The starting design was a 90-residue minibinder modelled against the reductase component of 4-nitrophenol 4-monooxygenase/4-nitrocatechol 2-monooxygenase from Actinomycetes.

Target sequence: MPTSSSSVQETFKDVMAHVATPVAVVTSMDGGLPFGTTVSAFTSLSMTPPMVLVSLDRGSETLELITASKKFGLNVLGRDQQVIALKFAKKGGIGKFQGVRWDVEHDLPRIAGAAGWIACHVEQLVEGGDHVVVLGNVVAAENNYSEPLTYHRRVFGTHSALEPA

Starting binder sequence: MDFTKEEAAKIMEEALKKREYLVGQHNGDFYIVVKLEDKDKYLALNLNEKTFSEISPEEVEKMDISKSKPLSDAVYKTIKKMLKNKVKLK

Structure prediction before any mutation:
């Protein structure tokens, strides 16, 4: 076990900051009000049936709403949507959607211009330390074929293909 | 408006607890709207601007009123916290 100037938690955090991650907004609807939060911890889970997973902070307002509604939207952000990513990464409150174009689809907020859209029904919630993993059954999906928003070393970016050898 | 900020917040909190409110949208803003007893008016909480105002029945008729289920306890707690700290009179 390391005893130097860094704890395992600090080293782990540094390793994860150097992983290039996708950026999405998880959305929910409650009583006609839209809610959402920025995530990077999501991936495909299954093809048969089609499923995704998303990891949300245990204290997340959006997680609480998803637990009640059993539905969520996954809005995979495009390269030009870093302002949206920042807006939904902040704590607090109703009204994060001010100045954001969105429509209702499958009773969920769909953010305009996102690179991908996935509407889900909750299958299972799995405890994971200070987070909860939400397993979602995909009920609708649409790809807009735009370049993705990424986050790497605390900088927003996008994907560039490697040059052929 | 005849209410102090504290009086308006109390009216709104009681209406939320009793589930006697409407959720509306107008010009991109979201509102919780409560009928005022003994008046031909409503108390509106603008959730985007975090302001109270008194509005007419005609103004409520112009809103897109939600037909969704009542707000969940999670959202109620968020609004209750907002009412204590961050809402101003319009």
């Amino acid at each position: 076990m390391p005893t130097s100037s860094s704890s395992v938690q600090e080293t782990f955090k540094d390793v994860m900051a150097h992983v290039a991650t996708p950026v999405a907004v998880v959305t929910s609807m409650d009583g006609g009000l839209p809610f959402g939060t920025t995530v990077s911890a999501f991936t495909s889970l299954s093809m048969t049936p089609p499923m995704v997973l998303v990891s949300l902070d245990r204290g997340s307002e959006t997680l609480e709403l998803i637990t009640a509604s059993k539905k969520f939207g996954l809005n995979v952000l495009g390269r030009d949507q870093q302002v949206i990513a920042l807006k939904f990464a902040k704590k607090g409150g109703i009204g994060k959607f001010q100045g954001v174009r969105w429509d209702v689809e499958h009773d969920l907020p769909r953010i305009a211009g996102a690179a991908g859209w996935i509407a889900c029904h909750v299958e299972q919630l799995v405890e994971g330390g200070d987070h909860v993993v939400v397993l979602g059954n995909v009920v609708a999906a649409e790809n807009n074929y735009s370049e993705p928003l990424t986050y790497h070393r605390r900088v927003f970016g996008t994907h560039s293909a490697l040059e052929p050898a | 408006m005849d209410f102090t900020k504290e009086e308006a917040a109390k009216i709104m909190e009681e209406a939320l607890k009793k589930r006697e409110y409407l959720v509306g949208q107008h010009n991109g803003d979201f509102y919780i709207v409560v009928k005022l007893e003994d008046k031909d008016k409503y108390l509106a909480l603008n959730l985007n601007e975090k302001t109270f105002s008194e509005i007419s029945p005609e103004e409520v008729e112009k809103m897109d009123i939600s037909k969704s289920k009542p707000l969940s306890d999670a959202v109620y707690k968020t609004i209750k916290k907002m009412l204590k700290n961050k809402v101003k009179l319009k």

Binder V23 and F30, on the first and second strands, and loop residues L47 and L71 gathered around target L33. F30 also met target P34 and W102. The binder's third helix lay across target D30, F35, E64, L65 and I94. All structures and binding effects described here were predicted computationally, and none was measured.

The first mutant combined S to L at position 72 with A to Q at position 74, and was predicted to bind worse. Binder S72 had hydrogen-bonded to target D30 through backbone and side chain, while A74 rested against target E64. Leucine lacks serine's hydroxyl, a plausible cost, but the mutant could not be placed reliably and neither mutation could be blamed alone. The starting sequence remained the working design.

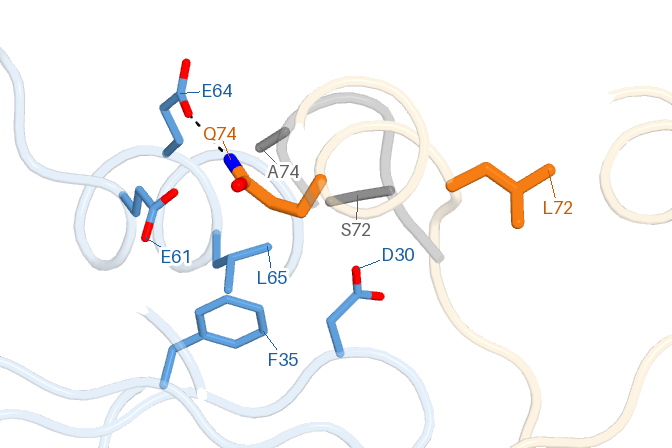
S to L at position 72 and A to Q at position 74, with old side chains gray, new ones orange, and target D30, F35, E61, E64 and L65 blue. Each close-up shows one of several predicted models, with close polar atoms joined by dashes; the text goes by what most predictions agree on, which may be fewer bonds.

Changing H to Y at position 26 left predicted affinity about the same. Neither ring made steady contact with the target from this first-strand position, and the mutation was not kept.

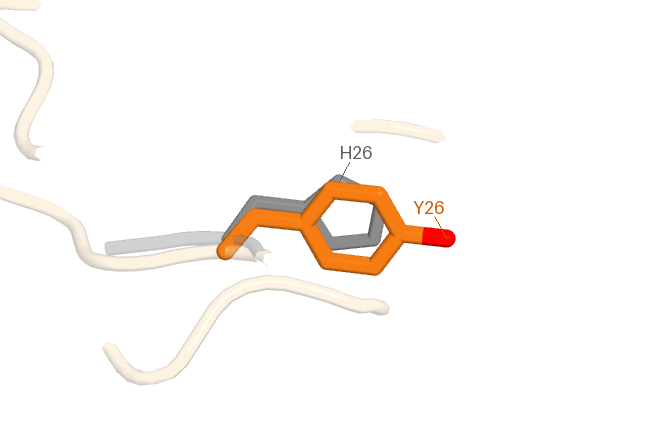
H to Y at position 26, with no target residue near enough to draw.

L to Y at position 47, together with I to L at position 79, was expected to reduce affinity sharply and was discarded. Binder L47 had packed against target L33 and I94, whereas I79 only grazed I94. A larger, more polar tyrosine may fit poorly beside these aliphatic side chains, although no dependable pose was available to support that inference.

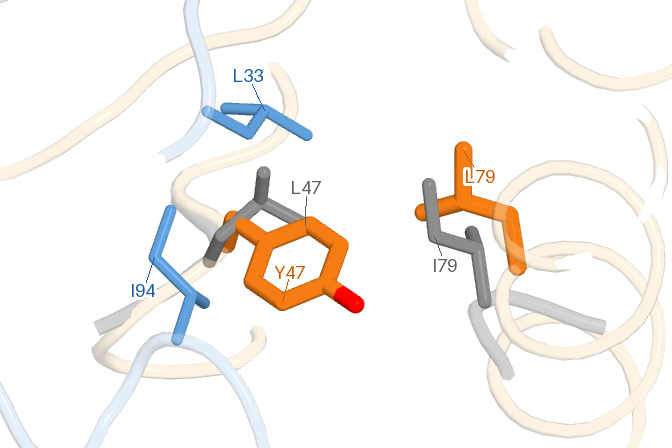
L to Y at position 47 and I to L at position 79, beside target L33 and I94.

For L to F at position 71 with A to R at position 74, the predicted effect was positive, and this mutant became the working design. Binder F71 touched target G31 and L33, as leucine had. Where alanine had met only target E64, R74 formed salt bridges with E61 and E64 and packed against E64 and L65. Arginine's reach and positive charge probably suited this acidic target helix, though its contribution was not isolated.

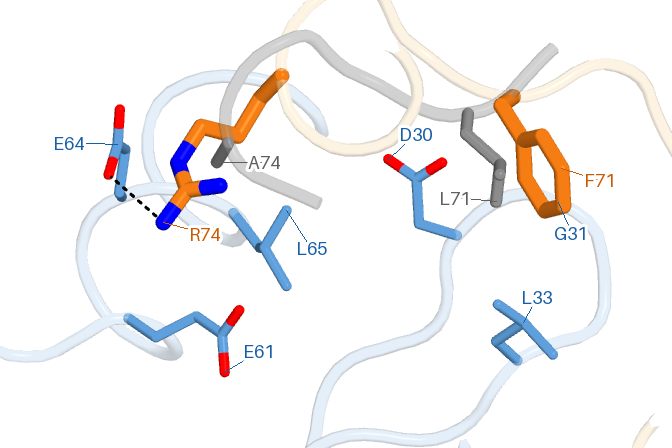
L to F at position 71 and A to R at position 74, with target D30, G31, L33, E61, E64 and L65.

Pairing F to Y at position 30 with K to H at position 69 was computed to be unfavorable, and neither was retained. Binder Y30 still packed against target L33, P34 and W102 and added a hydrogen bond to W102, but lost contact with I94. In the binder loop, K69 had lain against target G31 and formed a salt bridge with D107; the shorter, mostly neutral histidine merely brushed G31. These losses may have outweighed the new bond.

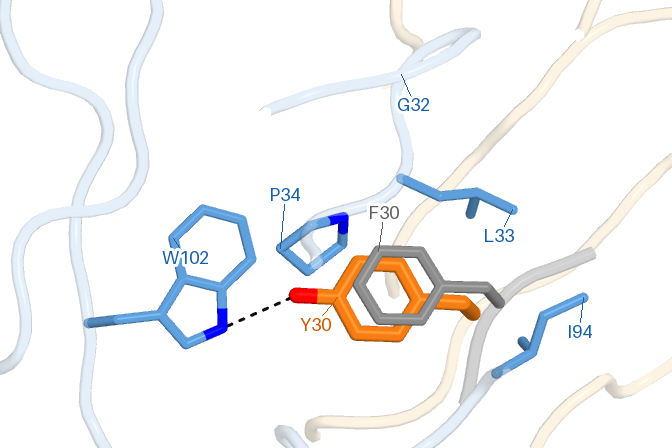
F to Y at position 30, among target G32, L33, P34, I94 and W102.

A mutant carrying Q to K at position 25 and R to N at position 74 was predicted to bind far worse and was dropped. Binder position 25 only skimmed target W102 with either residue. N74 touched and hydrogen-bonded to target E64, but the salt bridges to E61 and E64 and the packing against L65 disappeared, making arginine's removal the likelier cause.

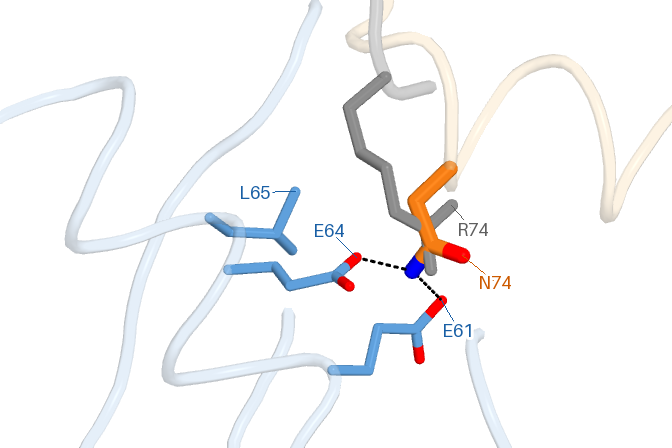
R to N at position 74, facing target E61, E64 and L65.

K to T at position 67 plus R to A at position 74 had a negative predicted effect, so the working design stood. Binder K67 had formed a salt bridge with target D103 and leaned on V104, while threonine held no stable contact. A74 kept only its packing against target E64. Each mutation removed a positive charge from beside an acidic surface, and either could have contributed.

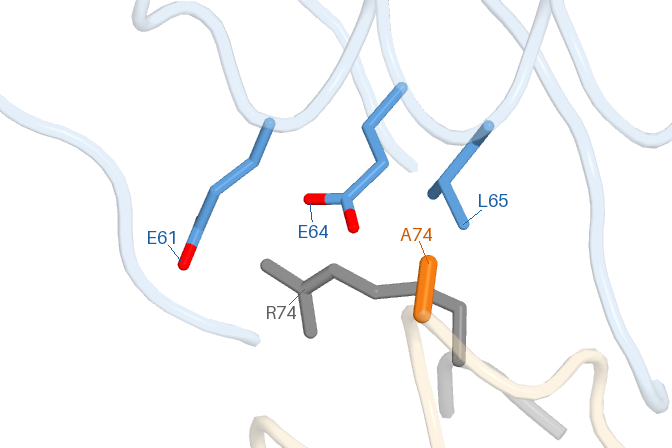
R to A at position 74, with target E61, E64 and L65.

The mutation of T to Q at position 78 was computed to be roughly neutral and was not adopted. In the working design, T78 had no persistent target contact, whereas the longer glutamine hydrogen-bonded to target E61. That bond may have done little more than replace bonds to water.

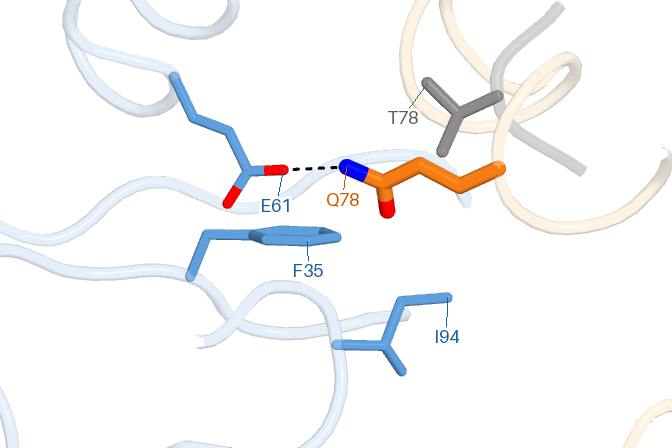
T to Q at position 78, near target F35, E61 and I94.

With L to I at position 47 and F to S at position 71, expected affinity hardly changed, and the working design was retained. Binder I47 preserved the hydrophobic contacts with target L33 and I94. S71 traded packing against target G31 and L33 for hydrogen bonds to D30, while binder S72 lost a bond to that aspartate. Elsewhere, binder R74 reached target F35, V75 met target L33, and K77 formed a salt bridge with target E64. The gains and losses apparently balanced.

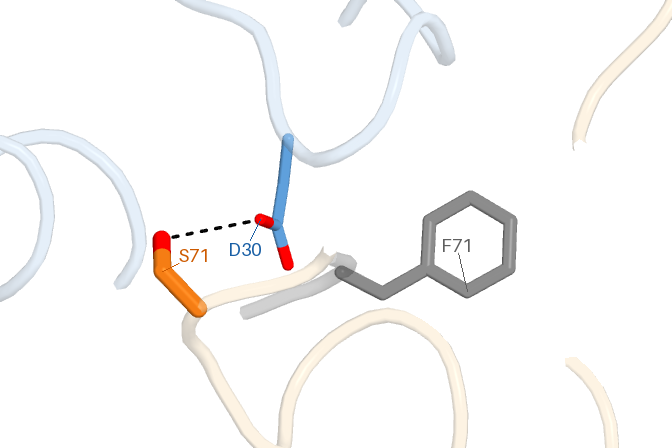
F to S at position 71 beside target D30, with the old binder laid onto the new pose.

F to Q at position 30 and V to T at position 75 were together expected to enhance affinity, and both entered the working design. Binder Q30 kept only the contact with target P34, giving up L33, I94 and W102. T75 replaced valine's packing against target D30 and F35 with a hydrogen bond to D30, whose carboxylate plausibly preferred a hydroxyl neighbor. Binder Q25 settled against target W102, N48 packed against target Q98 and E49 hydrogen-bonded to it, while F71 left target G31. The benefit may have come partly from this wider rearrangement.

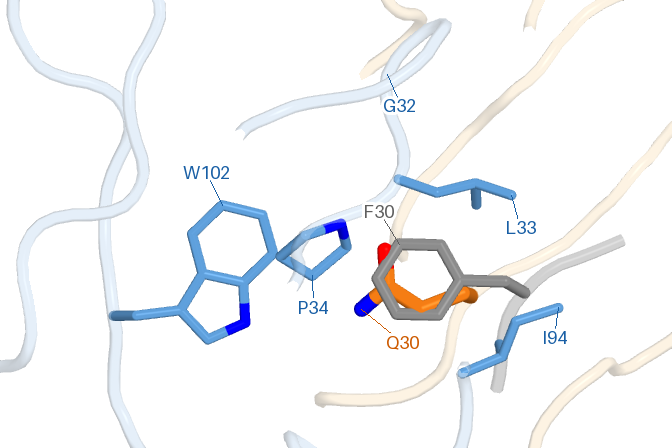
F to Q at position 30, with target G32, L33, P34, I94 and W102.

Combining F to N at position 71 with T to V at position 75 was computed to be strongly unfavorable, and the pair was rejected. Binder N71 made a backbone hydrogen bond to target D30 in place of the ring's packing there. V75 again touched target D30 and F35 but could not supply threonine's hydrogen bond. Binder E49 lost its bond to target Q98 and S68 its contact with target G31, although S66 and P70 gained contacts around G31. Since a polar residue at position 71 had been tolerated earlier, the missing hydroxyl at position 75 was a reasonable but unproven explanation.

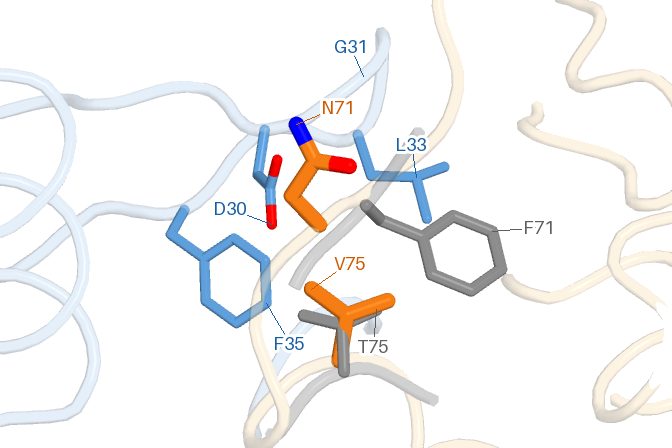
F to N at position 71 and T to V at position 75, near target D30, G31, L33 and F35.

The mutant with R to N at position 19 was predicted to bind better and became the working design. Neither residue at this loop position held a steady target contact, so local contacts did not explain the result. Farther away, binder Q25, G28 and S66 gained hydrogen bonds to the backbones of target W102, G99 and G32, respectively, and S68 lost contact with target G31. An indirect shift in how the binder sat was one possible reading.

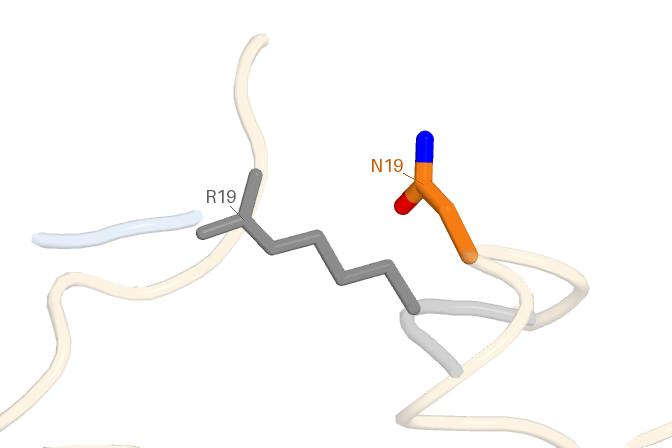
R to N at position 19, with no target residue within drawing distance.

Reverting Q to F at position 30 was expected to reduce affinity, so glutamine stayed. The ring packed broadly against target L33, P34, I94, F97 and W102, where glutamine had touched only P34. However, binder Q25 lost its packing and hydrogen bonds with target W102. This lone mutation suggested that an aromatic ring at position 30 competed with Q25 for the tryptophan, at a cost its added packing did not repay.

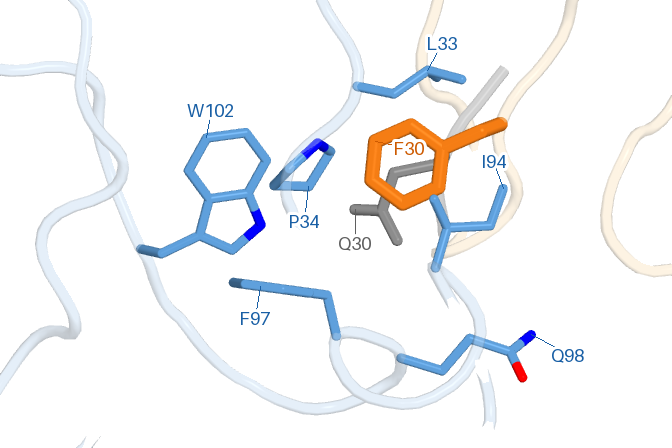
Q to F at position 30, among target L33, P34, I94, F97, Q98 and W102.

When Q to F at position 30 was joined by R to S at position 74, the predicted effect was strongly negative, and the mutant was set aside. Binder F30 lay against target L33, P34 and W102, and Q25 again lost its hold on W102. S74 touched and hydrogen-bonded to target E64 but lacked the salt bridges to E61 and E64. The steeper decline than with phenylalanine alone supported a role for arginine's charge and length.

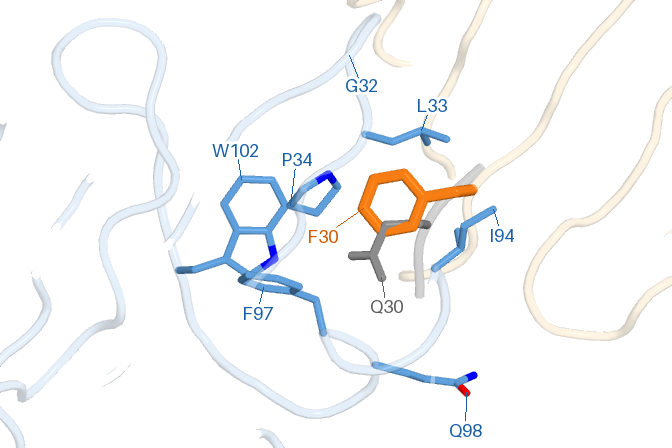
Q to F at position 30, with target G32, L33, P34, I94, F97, Q98 and W102.

A mutant with E to Q at position 49 and T to A at position 75 was predicted to bind much worse and was not carried forward. Binder E49 had hydrogen-bonded to target Q98, and T75 to target D30. Alanine has no hydroxyl, and glutamine may be a weaker acceptor than glutamate, but the mutant's placement was too uncertain to show which contacts survived.

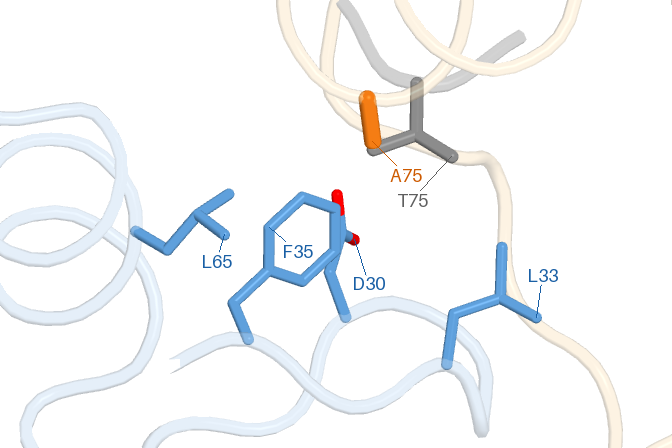
T to A at position 75, beside target D30, L33, F35 and L65.

The best design overall carried R to N at position 19, F to Q at position 30, L to F at position 71, A to R at position 74 and V to T at position 75. It was predicted to bind far better than the starting design, with a confidently modelled interface.

Final binder sequence: MDFTKEEAAKIMEEALKKNEYLVGQHNGDQYIVVKLEDKDKYLALNLNEKTFSEISPEEVEKMDISKSKPFSDRTYKTIKKMLKNKVKLK

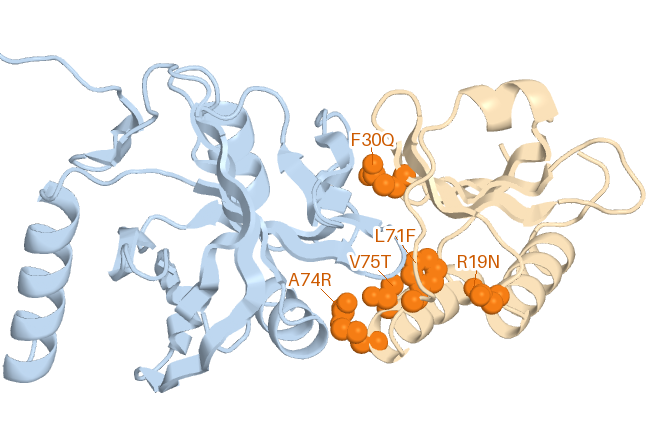
The whole final complex, with the target pale blue, the binder pale orange, and side chains that differ from the start as orange spheres.

Overall, the predictions favored a small hydrophobic patch surrounded by matched polar contacts. Binder V23 and L47 covered target L33, with L47 also reaching I94. Position 74 was best served by a long, positive arginine facing target E61 and E64, and positions 72 and 75 by small hydroxyl-bearing side chains bonded to target D30, although each was mutated only alongside another position. Glutamine at position 30 appeared to leave target W102 available to binder Q25, while binder D29, N48 and E49 engaged target Q98. Asparagine was favored at position 19, apparently indirectly, and the preference at position 71 was less clear. The predictions argued against an aromatic ring at position 30, shorter neutral residues at 74 and, more tentatively, nonpolar residues at 72 or 75 and tyrosine at 47.